Scientist: How does a small helical binder grip a surface where exposed hydrocarbon is mixed with hydroxyls and charges? That is the problem at this site on a bacterial acetyltransferase of the GNAT family.

The target sequence is: MATRIALSNDQTIVIGVLTLAFSTDPMARWSFSDPARYLETFPSLARAFGGGAFENGTAYITDGYTGAALWLPPGVSSDEESLKEIFENATSDDIKEDMQVIFEQMEKFHPTQPHWYLPMIGVDPVCQGSGIGSALMTEALKVVDRDGIMAYLESSNPKNVPLYQRYGFEVIAEIQSGSSPILRPMLRKAR

The starting minibinder, of 63 residues, is: MDDDDFSDEDLAEFSRELDRIIRRIKEGEFESEDDAWKYFIKEAAAVRSKSHRKILVEKLGAL

Folding the sequences together gives this model.
């Protein structure tokens, strides 16, 4: 399984891989129950969450376009203002209050110490169980461990928690509001 | 088979098929949102080659 750093001319492909991967994600499905809205919105959402990965050389893609990950190094954050605006404009009125609660809780648990952040990692649904998620994690964590800095993520899909735990992440909270799925902030200590 | 099984004509037809799939989803012509999701996932799962997947993800990422 070959994994490489995605370059600036790979952005569209990486975003497309993530759009395909997150089309089965419980949080994405709850946020955008209408697939037309999901497809229209997710590319800009992904860029707001993790677009900084492209500028910092910390976006990863697997050979065959089967998986991708966006990592943000210490001092680089998601475009939170754009994220809130995108969700406000794209979500139905009946979940907007719950979405606001979720964002507030995400902010509460997000580390204030220097850390690596993984806003998005995804594998093509038809390729899951093939070690693609492990390959993406292994490559990025080599860099994280050279820095000796902790890493942080929020797991939106409970099926992925065992993968993250195998790489040293531990659940530190559960975020849920109204009818939402559970979002799980997870922290990996510095090594 | 290699590239001969996925000629320029095969790839162009797949690209047009994807355009039709995306248009159908945007027009909301399904009986339910779940049916539209199943249709989208099923068509993506029919991808058999790196070349087809590249076209798919390029279109999705450009939306």
């Amino acid at each position: 399984m070959a994994t490489r750093i995605a370059l600036s001319n790979d952005q569209t492909i990486v975003i497309g891989v993530l759009t395909l991967a997150f089309s089965t994600d419980p949080m994405a499905r709850w946020s955008f129950s209408d697939p037309a809205r999901y497809l229209e919105t997710f590319p800009s959402l992904a860029r707001a969450f993790g677009g900084g990965a492209f500028e910092n050389g910390t976006a990863y893609i697997t050979d065959g376009y089967t998986g991708a990950a966006l990592w943000l190094p210490p001092g680089v954050s998601s475009d939170e203002e754009s994220l809130k605006e995108i969700f406000e404009n794209a979500t139905s009125d009946d979940i907007k209050e719950d979405m606001q609660v979720i964002f507030e809780q995400m902010e509460k648990f997000h580390p204030t110490q220097p850390h690596w952040y993984l806003p998005m990692i995804g594998v093509d649904p038809v390729c899951q169980g093939s070690g693609i998620g492990s390959a993406l994690m292994t490559e990025a964590l080599k860099v994280v461990d050279r820095d000796g800095i902790m890493a942080y993520l929020e797991s939106s899909n409970p099926k992925n928690v065992p993968l993250y735990q195998r790489y040293g992440f531990e659940v530190i909270a559960e975020i849920q509001s109204g009818s939402s799925p559970i979002l799980r902030p997870m922290l990996r200590k510095a090594r | 088979m290699d590239d001969d099984d996925f000629s320029d004509e095969d790839l162009a037809e797949f690209s047009r098929e994807l355009d039709r799939i995306i248009r159908r989803i945007k027009e909301g012509e399904f009986e339910s949102e779940d049916d539209a999701w199943k249709y989208f996932i099923k068509e993506a799962a029919a991808v058999r080659s790196k070349s087809h997947r590249k076209i798919l993800v390029e279109k999705l990422g450009a939306l």

Colleague: Every structure and binding effect we discuss is computed rather than measured. In the starting model, the binder's first helix meets target P35, A36 and L39, and its second lies across target S23 and the stretch from R29 to L39. The third follows the target helix from I13 to L20 and reaches the loop around Y65.

Scientist: For the opening round, how does W37I in the binder change affinity?

Colleague: It probably lowers it, by prediction, so the start remains the current lead. W37, in the second helix, rests against target S23, R29, D34, P35 and Y38 and hydrogen-bonds to the S33 backbone. Isoleucine keeps only R29 and P35, and binder F40 loses its contacts too. A small branched chain apparently cannot replace the broad indole.

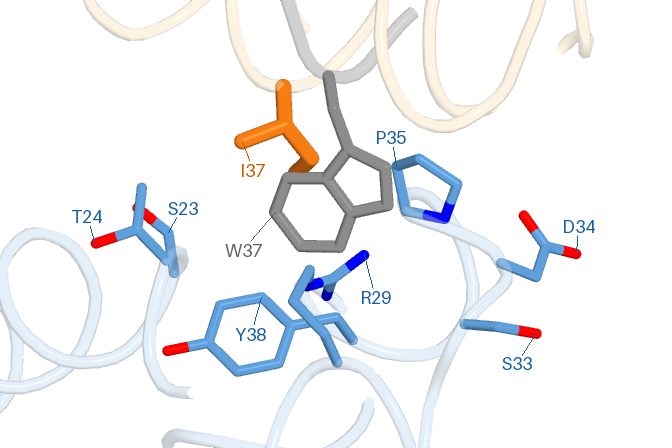
W37I, with the old side chain gray, the new one orange and target residues blue, including R29, S33 and P35. Dashes in these pictures mark polar contacts in a single prediction; the discussion ignores those that don't recur across predictions.

Scientist: Are K26F, R53N and L56Y together neutral for binding?

Colleague: No, they are predicted to be very detrimental. In the current lead, binder K26 grazes target A36, R53 forms a salt bridge with target D124, and L56 sits on target L20. The variant cannot be placed reliably, so no new contacts tell us which change is responsible.

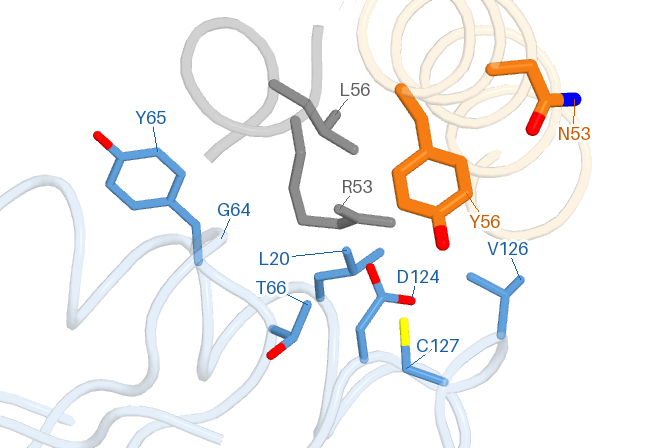
R53N and L56Y laid onto the earlier pose, with target L20, Y65 and D124.

Scientist: Would you call F40E better, worse or a tie?

Colleague: Worse, in the prediction. F40, on the second helix, covers target S23 and L39, while glutamate finds no steady partner. The binder's hydrogen bonds to target S33 also disappear. A carboxylate is presumably a poor match for the leucine's hydrocarbon.

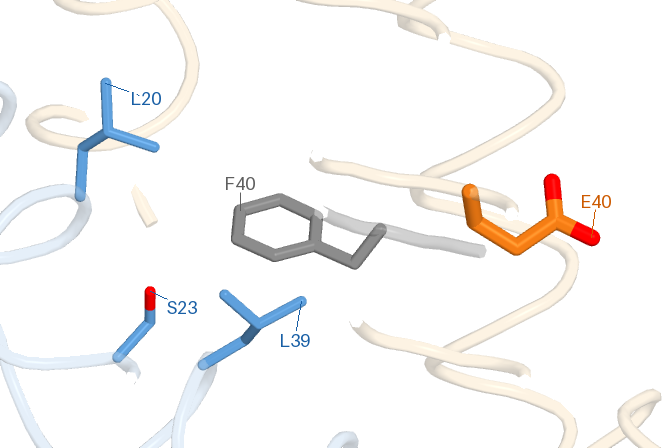
F40E with target L20, S23 and L39.

Scientist: Does a variant with I41L, R53L and K54W lose affinity?

Colleague: Yes, the predicted loss is large, and no dependable pose emerges. Beforehand, binder I41 touches target S23 and T24, while R53 and K54 lie against target Y65. Leucine cannot reproduce arginine's salt bridge or its hydrogen bond to the target G64 backbone, but this round cannot apportion blame.

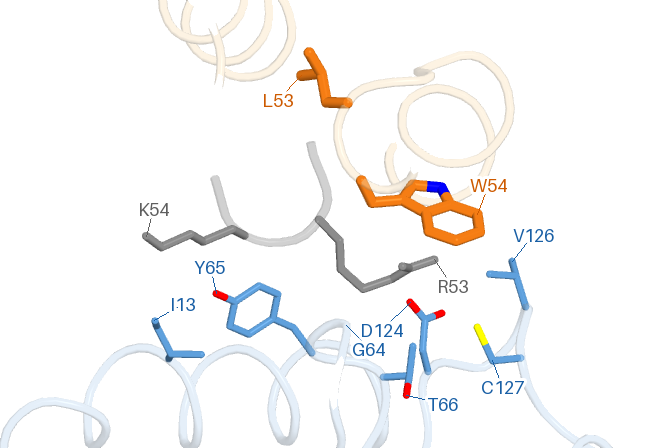
R53L and K54W laid onto the earlier pose, with target G64, Y65 and D124.

Scientist: Which binds more tightly, W37Q or the current lead?

Colleague: The current lead is expected to. Glutamine hydrogen-bonds to target R29 and the S23 backbone, but gives up tryptophan's broad packing. With isoleucine also falling short, the large ring surface seems to be what counts.

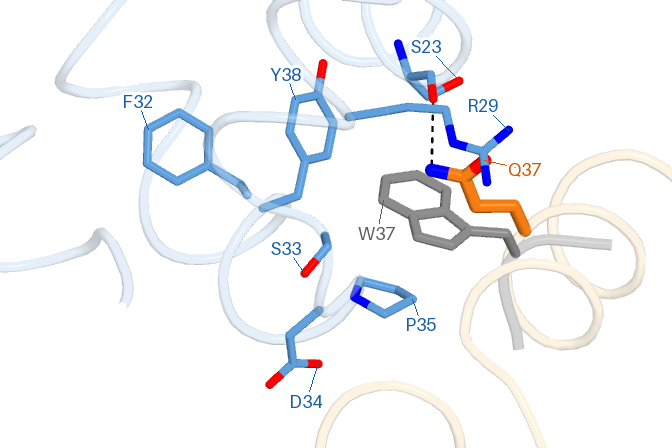
W37Q with target S23, R29, P35 and Y38.

Scientist: Does L60Q leave binding unchanged?

Colleague: No, predicted binding drops sharply. L60, in the third helix, rests on target T19 and L20. The variant's placement is uncertain, but I suspect that burying a polar amide there is costly.

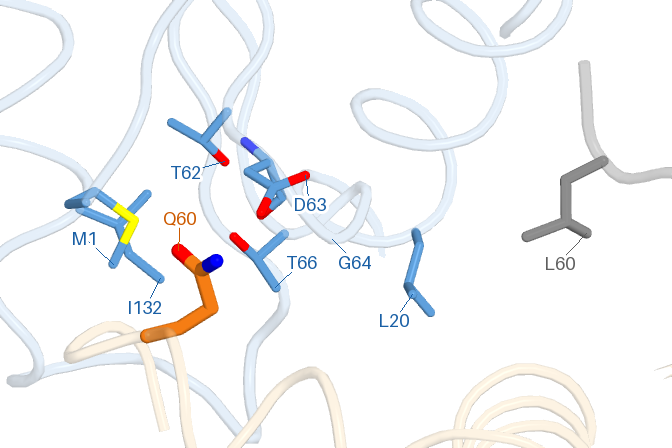
L60Q laid onto the earlier pose, with target L20, D63 and G64.

Scientist: How does L60Y change affinity, then?

Colleague: It is predicted to lower it greatly, again with no trustworthy pose to replace leucine's contacts. Tyrosine is bulkier and, like glutamine, has a polar tip, so the position may need a compact, nonpolar side chain.

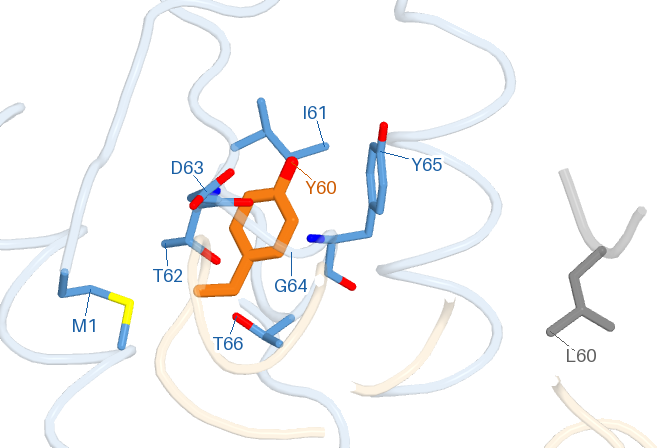
L60Y laid onto the earlier pose, with target D63, G64 and Y65.

Scientist: Is I41L alone a neutral change?

Colleague: No, it is predicted to be beneficial, and this variant becomes the current lead. On the second helix, isoleucine touches target S23 and T24, and leucine only T24, so the contacts don't explain the gain. It does suggest that R53L, K54W or both drive the earlier loss.

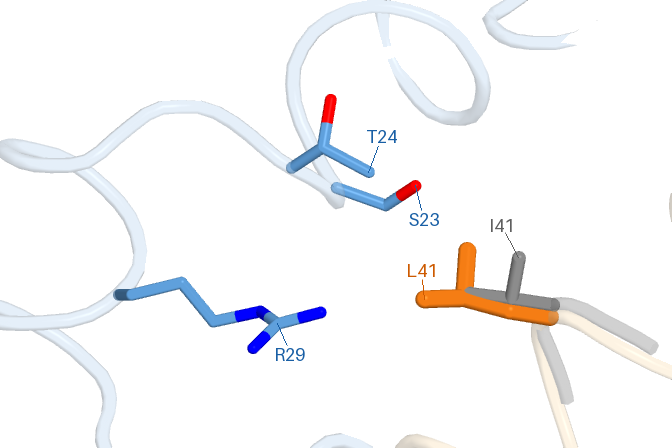
I41L with target S23, T24 and R29.

Scientist: Better, worse or a tie for E33S, F40E and K50S together?

Colleague: Far worse, as computed. Binder position 33 lets go of target S33 and D34, position 40 leaves target L20, S23 and L39, and position 50 loses its salt bridge to target D63. F40E is a likely contributor, given its earlier result, though the others may add to it.

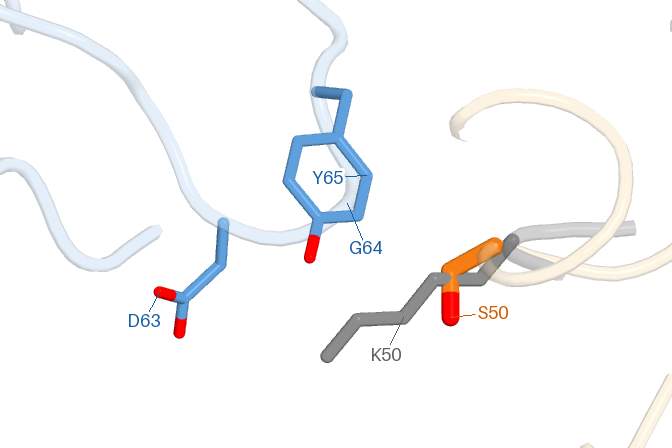
K50S with target D63, G64 and Y65.

Scientist: Does combining W37Q, E58M and G61T cost affinity?

Colleague: Yes, a great deal, in the prediction. Binder M58 adds target T12 to the existing I13 contact, and T61 hydrogen-bonds to the target backbone at T12 and G16, which glycine only skims. But Q37 again sacrifices most of the indole's packing. New contacts alone do not guarantee a better design.

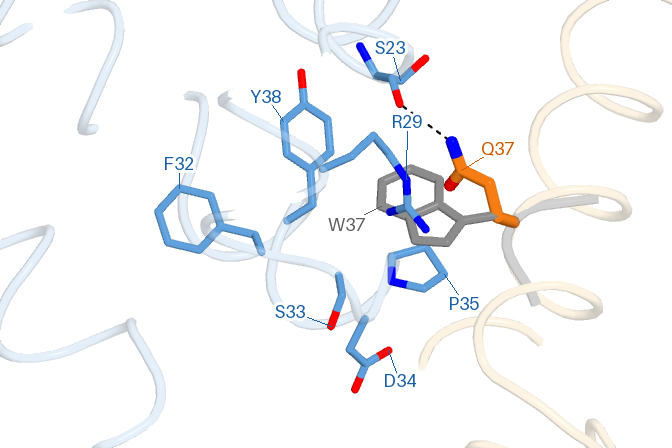
W37Q with target S23, R29, D34 and P35.

Scientist: Between I25V and the current lead, which binds more tightly?

Colleague: Neither; they are predicted to be equivalent, and I25 stays. The shorter valine in the first helix loses target A36 but keeps P35 and L39, which seems to be enough.

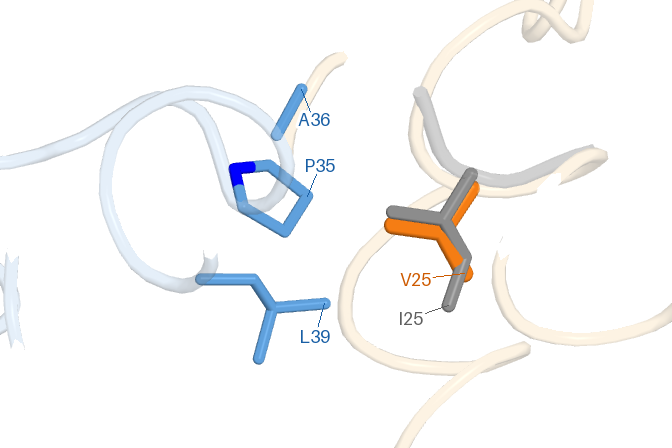
I25V with target P35, A36 and L39.

Scientist: Do R53P, E58D and L60P leave binding unchanged?

Colleague: No, computed binding falls steeply, with no reliable pose. The original residues reach target D124, I13 and L20, respectively, all from the third helix. Proline lacks the backbone NH that helical hydrogen bonding uses, so two of them may distort this helix as well as remove useful side chains.

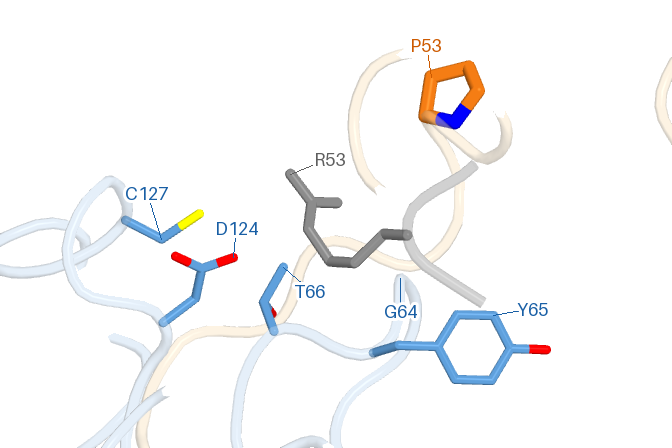
R53P laid onto the earlier pose, with target G64, Y65 and D124.

Scientist: How do K26L, E33D and V57F change affinity?

Colleague: They are predicted to raise it, and all three join I41L in the current lead. Binder L26 settles on target A36 and E40, where lysine hardly made contact. Binder D33 loses the hydrogen bond to target S33 and stays near the like charge of D34. Binder F57 keeps valine's contacts with target I13, G16 and V17 and adds L20 and Y65. Wider nonpolar coverage is a plausible reason, but no single change can claim the credit.

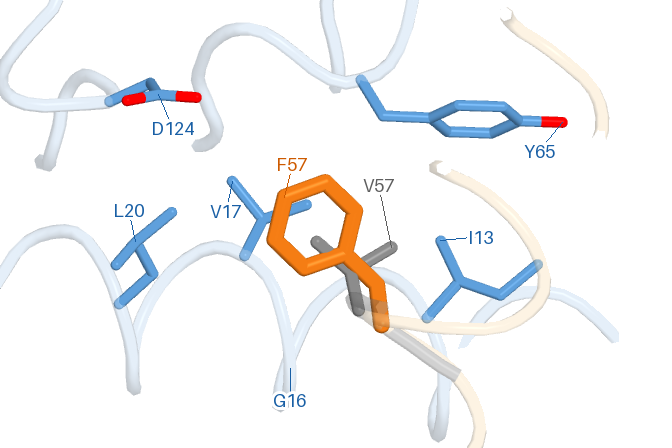
V57F with target I13, G16, V17, L20 and Y65.

Scientist: Is K50S neutral by itself?

Colleague: Yes, it is predicted to be neutral, and K50 is retained. Serine gives up the salt bridge to target D63 and only brushes G64 and Y65. Perhaps water solvates those charges about as well as they satisfy each other.

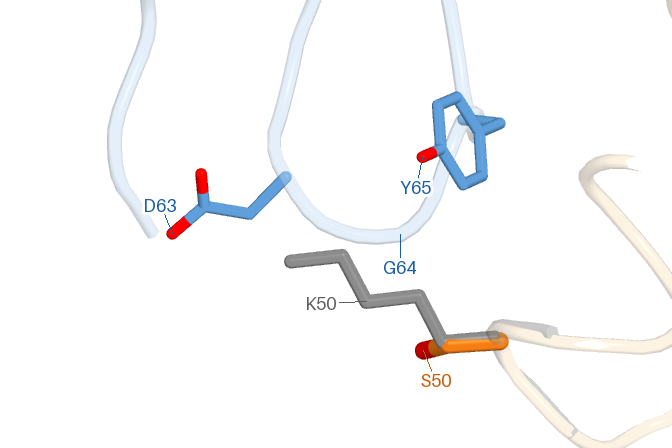
K50S beside target D63, G64 and Y65.

Scientist: How would you rate F40M, L41K and A44W together?

Colleague: Worse, according to the prediction. Binder M40 keeps target L39 and picks up P35, but loses L20 and S23. Binder K41 leaves target T24, and W44 touches target L20, as alanine already does. Poorer packing along the second helix may be the cause, though the changes can't be separated.

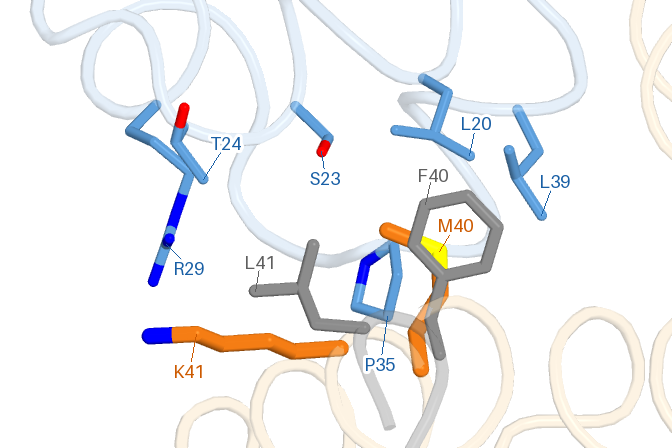
F40M and L41K with target L20, S23, T24, P35 and L39.

Scientist: Does the variant with F57S, E58K and G61S lose affinity?

Colleague: Yes, modelled affinity falls. Binder S57 retains only target I13 and G16, K58 still touches target I13, and S61 gains a hydrogen bond to the target T12 backbone. Binder R53 also loses its backbone hydrogen bonds. Reduced nonpolar coverage at 57 could contribute, but it isn't isolated here.

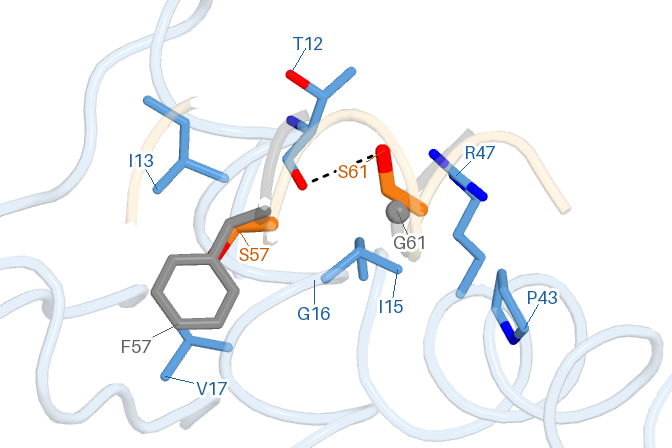
F57S and G61S with target T12, I13, G16 and V17.

Scientist: Compare F57M with the current lead: which binds more tightly?

Colleague: They look equivalent in the prediction, so F57 stays. Methionine covers target I13, G16 and V17 without reaching L20 or Y65. That suggests the aromatic ring and its extra contacts are dispensable when another sizeable nonpolar chain takes its place.

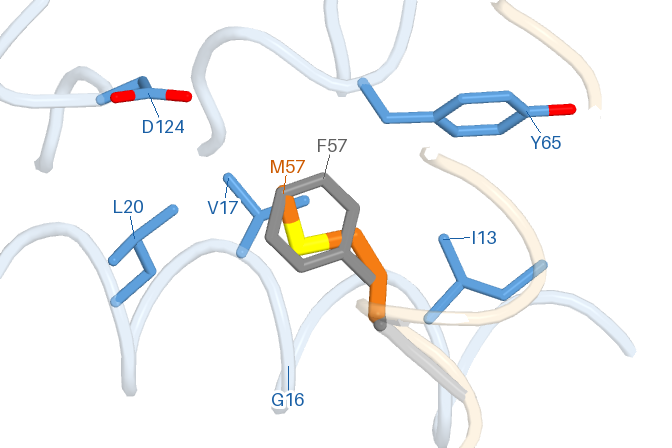
F57M with target I13, G16, V17, L20 and Y65.

Scientist: Which design comes out best overall?

Colleague: The one carrying K26L, E33D, I41L and V57F. It is predicted to be far better than the start, with a confidently modelled interface.

Its sequence is: MDDDDFSDEDLAEFSRELDRIIRRILEGEFESDDDAWKYFLKEAAAVRSKSHRKILFEKLGAL

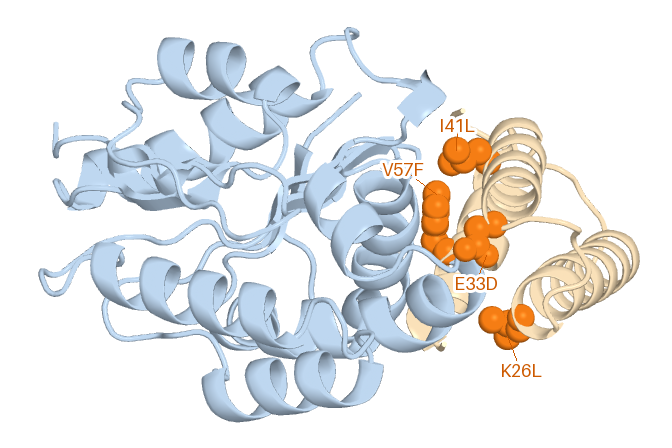
The final complex, with the target pale blue, the binder pale orange and side chains that differ from the start as orange spheres.

Scientist: So what does this target want from a binder?

Colleague: The predictions favor broad, mostly nonpolar packing. The clearest cases are binder W37 across target R29, P35 and Y38, binder F40 against target L20 and L39, and binder L60 beside target T19. They prefer leucine to isoleucine at binder position 41, and accept phenylalanine or methionine at 57 and isoleucine or valine at 25. Binder L26 and D33 are supported only as part of a group. Binder R53, paired with target D124, looks worth keeping, though it is never changed alone, whereas the K50 salt bridge appears optional.

On the binder, the predictions argue against trading the indole at 37 for a smaller chain, even one that hydrogen-bonds, against an acid at 40, and against polar-tipped residues at 60. Prolines in the third helix are probably best avoided too.